# Side-chain swaps in a minibinder for ribosome-recycling factor

Target, ribosome-recycling factor from Bdellovibrionales: MTKEILDTTKNNMNKSIEALKHDLQKIRTGRTNVSMLDGIMVNYYGQSTALSQVATLACPDAKSFTITPWETTVLKDIEAAILNSSIGMAPLNDGKMIRIKVPELTEERRKDLVKQMKNTLEQVKVSVRNTRRDANEQFKKLQTSKTITEDERKQSEEEVQKFTNDYIDQISQLGEAKTKELMTV

Starting binder, 68 residues: SRPLTPAEQRLYDRSRPKFELFEEAYRRGDEAGVERAQALFERLKETLSPEEVRLFHRFMPEFMRDLQ

Structure prediction before any mutation:
């Protein structure tokens, strides 16, 4: 009973930190990486198809992407997919390829992103602490029903507190790393 | 990758030289060469029956993934 609650608690805390990692990866740093185009799906003759399966993707410099399709007939579909995506960057279609210029981040914008990121970190820490609270409530119910002893409840709560401390530290470390990345040109 | 059907194999054999031309031109920065390879794909599709065109569209993304 307590082992099952502990395993679920750790799994939920893992899900919270993985969601945070995903959210942090979405925060643009002003440097190009073809992985920023991951998740863009193109309508390829009625099939939802990954952008990389219909075109060669490259970063010819730190501030731009090029997208060179094998078939120029899909350029308009690629352009539409980029415009409909959440990347927020305008494609330039010259009839042969698509270019995307990544906007430079101003110092003011970098500071805003750090502030936004720190707010997200705090929200995830609250989620981790809520997961701890829910686990402790379950342990208390087991003690009240005499399924576990008071000593077993206390041991389980101590173990969840150890999980909580470890995940809070990991969240803080991820935030420090992302802050350095955002404040570096 | 999976085994190719005979129809897929024929399309693969006709398509592969054009992809190789595309890749070589792309690596060299040869824009005219890339355009020629793209035109060769268009001409290939013009020689296909409607059934073969449908097969080409289903086959091409999988083929391109395997070449990368």

The site centers on the target's loop residue W70, which meets F19, F22 and M64 of the three-helix binder. On the target, P69, E71 and T72 flank this tryptophan, while Y44, Y45, Q53, T56, T68 and K96 extend the surface.

All structures and binding effects here are computed estimates that await experimental confirmation. Each variant is built on, and compared with, the baseline: the best design so far.

## P61A

The binder's P61, in helix 3, rests against target Y44, T49 and Q53. With alanine in its place, the binder is predicted to bind worse, and the baseline stays. No reliable bound arrangement emerges. Alanine suits helices, but its methyl group may be too small to fill this space.

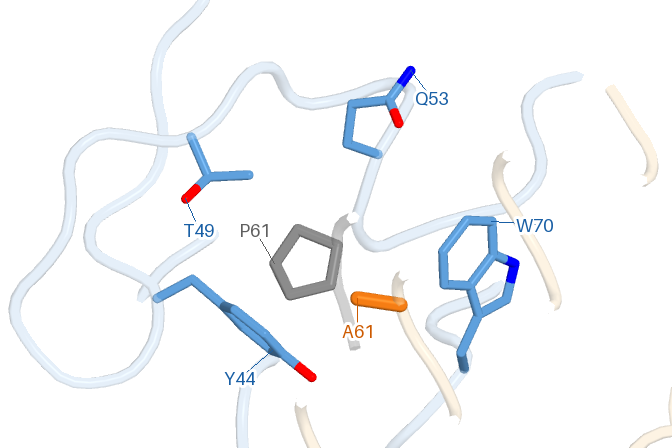
P61A beside target Y44, T49, Q53 and W70, with the old side chain gray, the new one orange and target residues blue. Here and below, any dashes link polar atoms that lie close in one sampled model; the discussion ignores those that don't recur across predictions.

## E23K and F41I

Binder E23, in helix 1, has no consistent target contact, and F41, in helix 2, grazes target W70. Should the binder carry both swaps, its affinity is predicted to rise, so the pair enters the baseline.

K23 also stays clear of the target, while I41 brushes target W70 and E71. These faint contacts do not explain the gain, and neither swap can be credited alone.

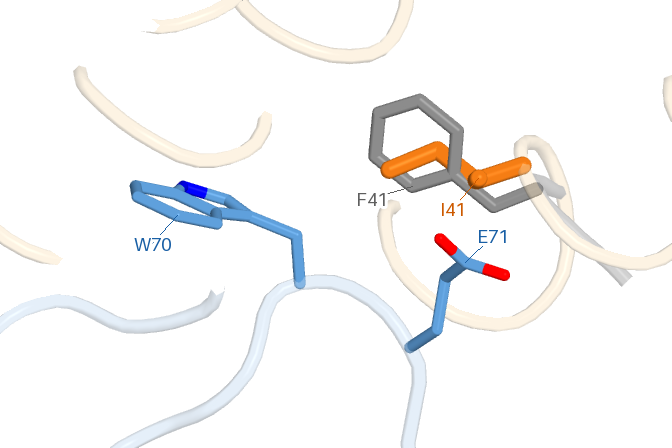
F41I near target W70 and E71.

## Q38A

Binder Q38, in helix 2, hydrogen-bonds to the backbone of target P69 and lies against target T72. Relative to the baseline, alanine greatly weakens the predicted association and is dropped. The binder's placement becomes uncertain. Glutamine's amide probably anchors helix 2 to the target backbone, which a methyl group cannot do.

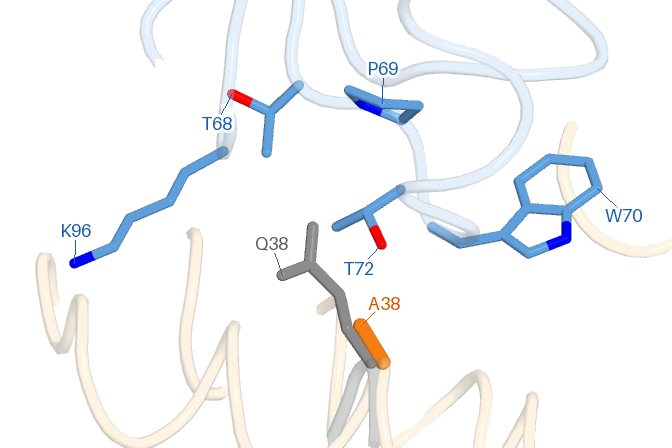
Q38A with target T68, P69, W70, T72 and K96.

## Y26L and H57L

Binder Y26, in helix 1, covers target T56 and T68. Binder H57, in helix 3, starts out against target Y44 and Y45, with a backbone hydrogen bond to target Q47. The predicted consequence of two leucines is much weaker binding, and the baseline stands.

No convincing complex forms. Losing either flat ring could spoil the fit, but their effects cannot be separated.

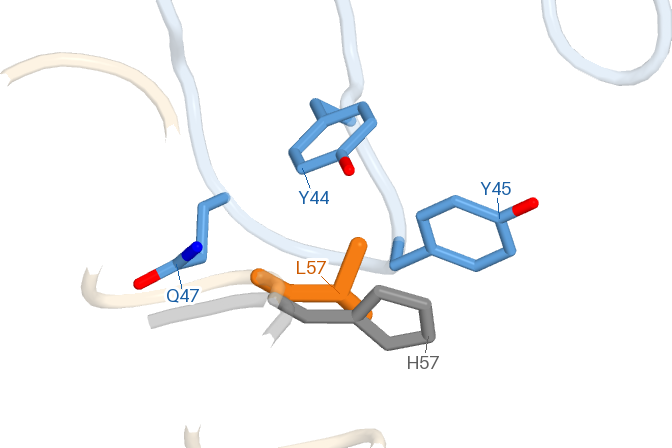
H57L, overlaid on the earlier pose, with target Y44, Y45 and Q47.

## Q38S and R58Y

Binder Q38 bonds to the target's P69 backbone, while R58, in helix 3, only skims target Q47. When these swaps are modeled, the complex is strongly destabilized, and both are discarded.

The binding position is unresolved. Serine can hydrogen-bond but is probably too short to reach. Since Q38A is damaging alone, R58Y need not be at fault.

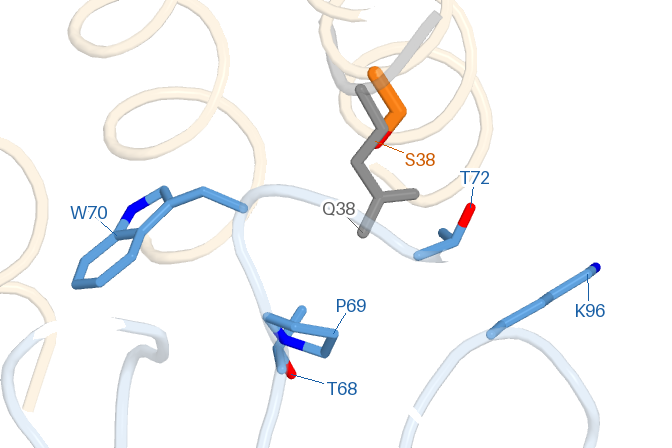
Q38S, overlaid on the earlier pose, near target P69, W70 and T72.

## P61V

In the current baseline, binder P61 contacts target T49 and Q53. Swapping in valine is expected to make a stronger binder, and V61 joins the baseline.

V61 meets target Q53 and W70. Binder E42 gains packing on target E71, and binder K45 gains packing on target Y45 and a hydrogen bond to target Y44. Meanwhile, binder F19, F22 and H57 lose their packing on target W70, P69 and Y45, respectively. Valine's branched side chain likely supplies nonpolar bulk that alanine lacks, while easing the helical strain of proline.

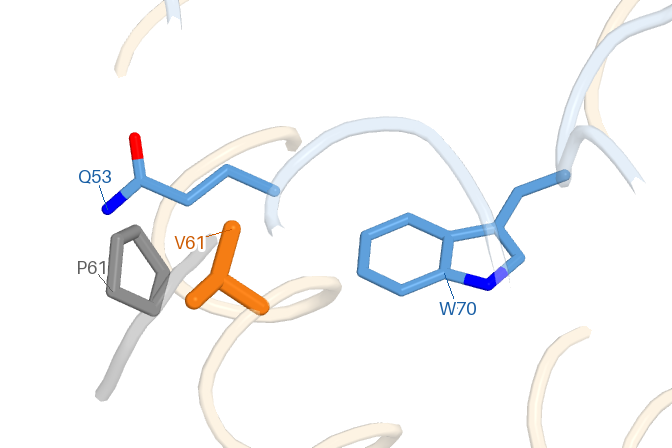
P61V with target Q53 and W70, the old binder overlaid on the new pose.

## E35L and L67H

Binder E35, in helix 2, forms a salt bridge with target K96, and L67, in helix 3, lightly touches target T56. With both swaps in place, the binder is expected to bind far worse, so neither is kept.

No dependable pose is found. Leucine cannot pair with lysine's positive charge, a likely cost, though H67 may contribute.

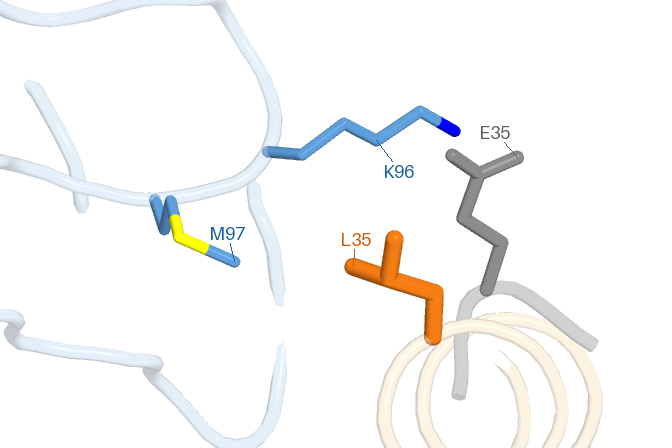
E35L near target K96 and M97.

## K45H

Binder K45, in helix 2, hydrogen-bonds to target Y44 and Y45, packs against that Y45 and forms a salt bridge with target E71. Should the binder carry histidine here, its computed affinity rises, and H45 becomes part of the baseline.

H45 lies against target Y45 and E71 and hydrogen-bonds to the latter, while binder E42 gains contact with target T73. A compact polar ring may fit between tyrosine and glutamate better than a flexible lysine, even without the salt bridge.

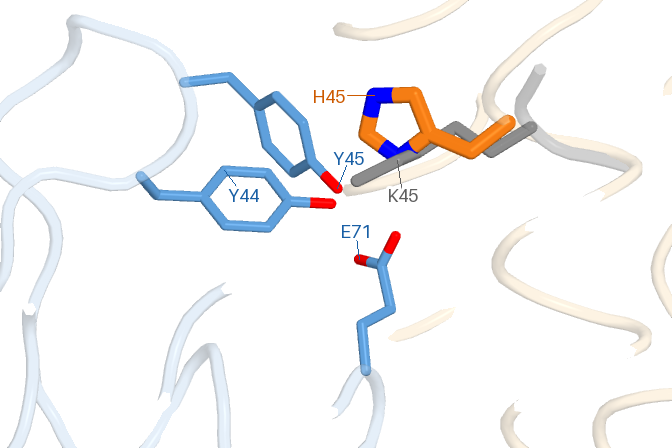
K45H among target Y44, Y45 and E71.

## Q38Y and L67I

Binder Q38 contacts target P69 and T72, and L67 sits at the fringe by target T56. Relative to the baseline, this pair sharply weakens the modeled association and is set aside.

The binder has no well-defined placement. Tyrosine may be too bulky to reproduce glutamine's backbone bond, although the effect of I67 is not isolated.

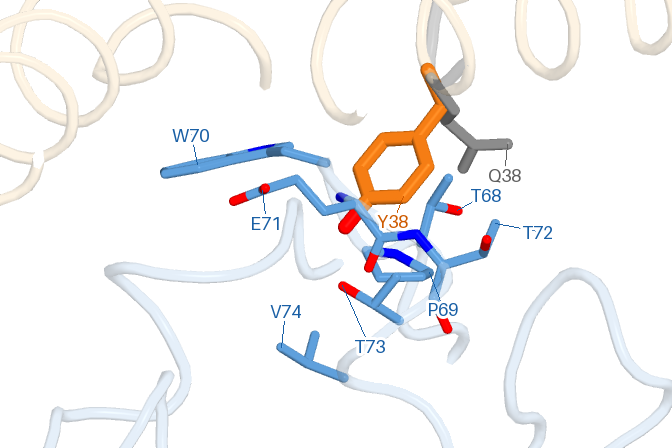
Q38Y, overlaid on the earlier pose, near target P69, W70, E71 and T72.

## F22Y

Binder F22, in helix 1, nestles against target T68 and W70. The computed consequence of tyrosine is greatly weakened binding, so phenylalanine stays.

The binder shifts position, and Y22 holds no lasting target contact. The swap adds only a hydroxyl, which suggests that the original niche lacks room or a bonding partner for it.

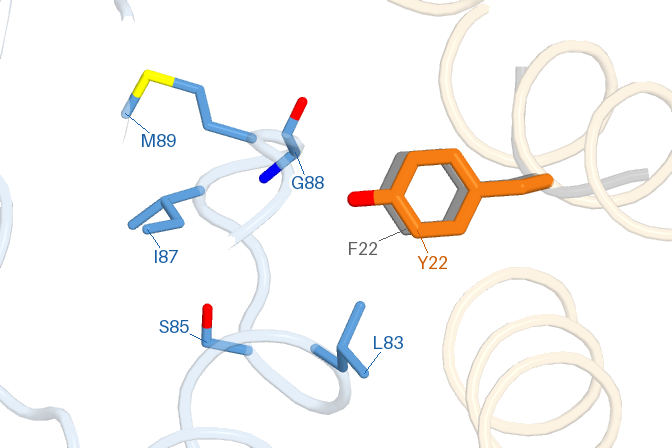
F22Y with target L83, S85, I87, G88 and M89, the old binder overlaid on the new pose.

## R54Q and L67R

Binder R54 and L67, both in helix 3, make glancing contact with target Q47 and T56, respectively. When the swaps are modeled, the complex is markedly destabilized, and the baseline is unchanged.

Q54 hydrogen-bonds to target Q47, while R67 has no stable contact. Binder F19 and F22 regain target W70 and P69, and binder H45 bonds to target Y45. However, binder Q38 and E42 lose their packing on target T72 and T73, and binder H57 loses a bond to the target's Q53 backbone. These losses may outweigh the gains, but which swap causes them is unclear.

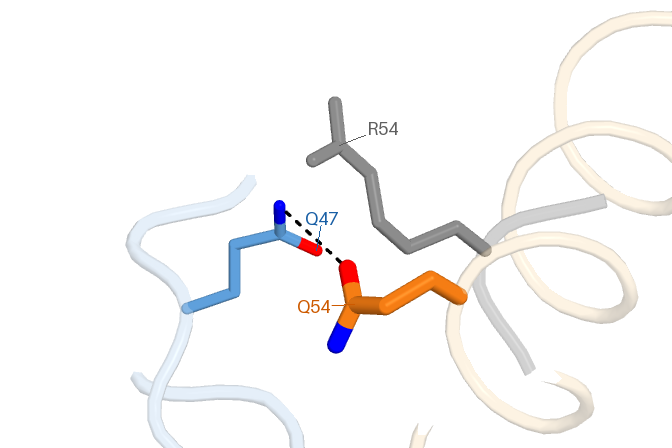
R54Q beside target Q47.

## Q38D and H45Q

In helix 2, binder Q38 bonds to the target's P69 backbone, and H45 sits against target Y45 and E71. Swapping in this pair is predicted to leave a much weaker binder, and it is not retained.

No trustworthy complex results. Aspartate is shorter than glutamine and normally cannot donate a hydrogen bond, while Q45 lacks histidine's ring. Either could matter.

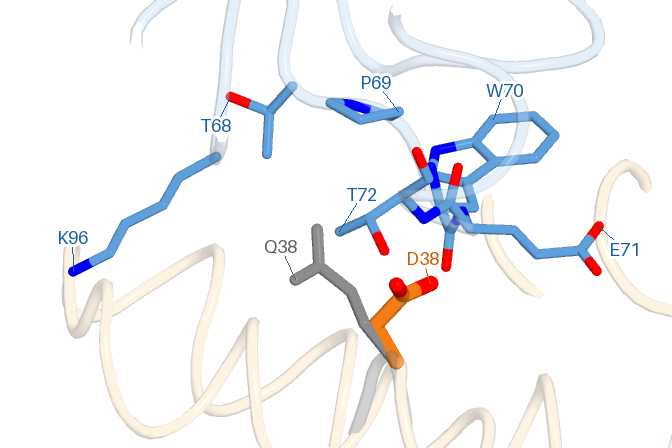
Q38D, overlaid on the earlier pose, near target P69, W70, E71 and T72.

## F22L and E42D

Binder F22 contacts target T68 and W70. Binder E42, in helix 2, packs against target E71 and T73 and hydrogen-bonds to both the side chain and backbone of target T72. With these swaps, the binder is predicted to bind much worse, so the baseline holds.

The pose is uncertain. Each swap keeps the general chemistry but shortens the side chain, so lost reach at either position could be responsible.

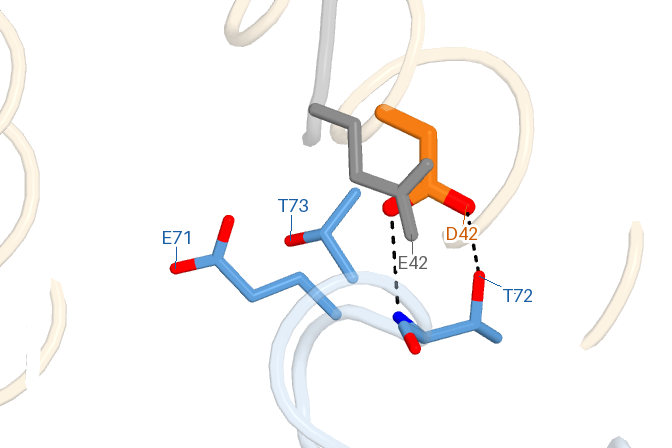
E42D with target E71, T72 and T73.

## Q68F

The binder's terminal loop residue, Q68, now hydrogen-bonds to the backbone of target A55 and L57. Should it become phenylalanine, affinity is expected to fall, so glutamine remains. F68 finds no persistent contact, probably because its nonpolar ring cannot satisfy the strand's backbone groups.

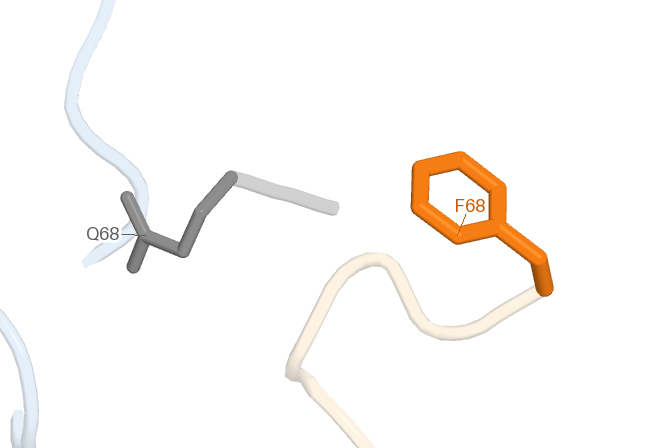
Q68F, the old binder overlaid on the new pose, with no target residue near enough to draw.

## H45D and M60F

Binder H45 contacts target Y45 and E71, and M60, in helix 3, leans on target W70. Relative to the baseline, the pair severely weakens the predicted association and is left out.

No clear binding mode appears. D45 might repel target E71, and the rigid F60 might crowd target W70, but neither is tested alone.

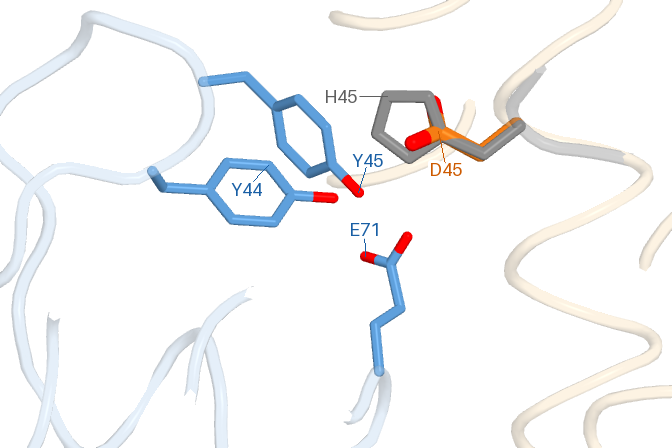
H45D, overlaid on the earlier pose, with target Y44, Y45 and E71.

## E42A

Binder E42 hydrogen-bonds to target T72 and lies against target E71 and T73. The modeled consequence of alanine is far weaker binding, and glutamate is kept.

A42 only grazes target E71 and T73, and binder V61 loses contact with target W70. The carboxylate's bonds likely help seat the whole binder.

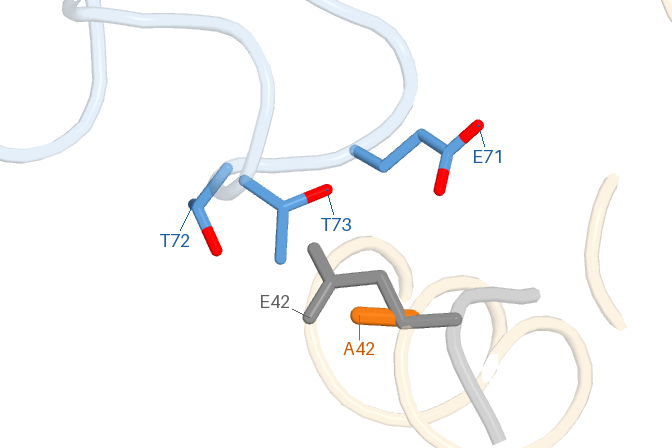
E42A with target E71, T72 and T73.

## Q68N

Binder Q68 bonds to the backbone of target A55 and L57. When asparagine is modeled, the complex is about as stable as before, and the baseline keeps Q68. N68 retains the bond to target L57. Given the result with phenylalanine, the amide seems to matter more than its exact reach.

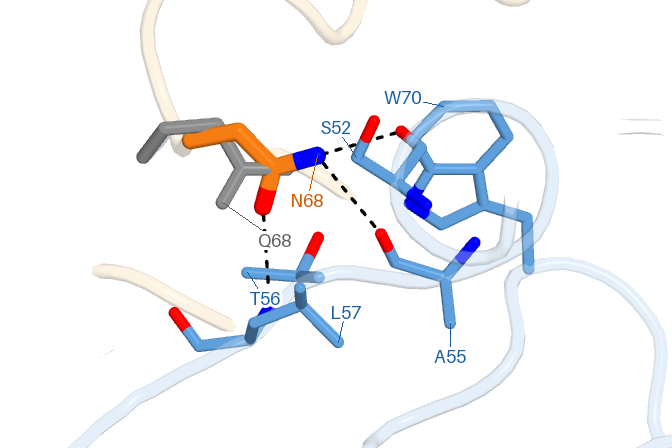
Q68N near target A55, T56 and L57.

## What this target wants

The best design carries E23K, F41I, K45H and P61V: SRPLTPAEQRLYDRSRPKFELFKEAYRRGDEAGVERAQALIERLHETLSPEEVRLFHRFMVEFMRDLQ

It is predicted to bind far better than the starting design, with a confidently modeled interface.

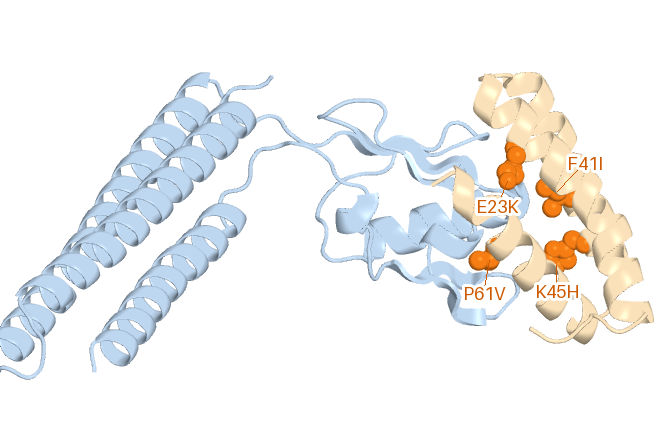
The final complex, with the target pale blue, the binder pale orange and changed side chains as orange spheres.

The predictions favor nonpolar packing around target W70, supplied by binder F22, M60, V61 and M64. Phenylalanine is preferred to tyrosine at binder position 22, and valine to proline or alanine at 61.

They also favor polar side chains with the right reach along binder helix 2: Q38 for the target's P69 backbone, E42 for target T72, and H45 for target Y45 and E71. At binder position 68, either amide suits the target's strand backbone.

Binder Y26 on target T56 and T68, E35 on target K96, and H57 on target Y44 and Q53 look worth keeping, though the evidence comes only from paired swaps. The same caution applies to K23, I41 and the retention of L67.

The changes the predictions most clearly disfavor are trimming binder Q38 or E42 to alanine, adding a hydroxyl to F22, and replacing the terminal amide with a nonpolar ring.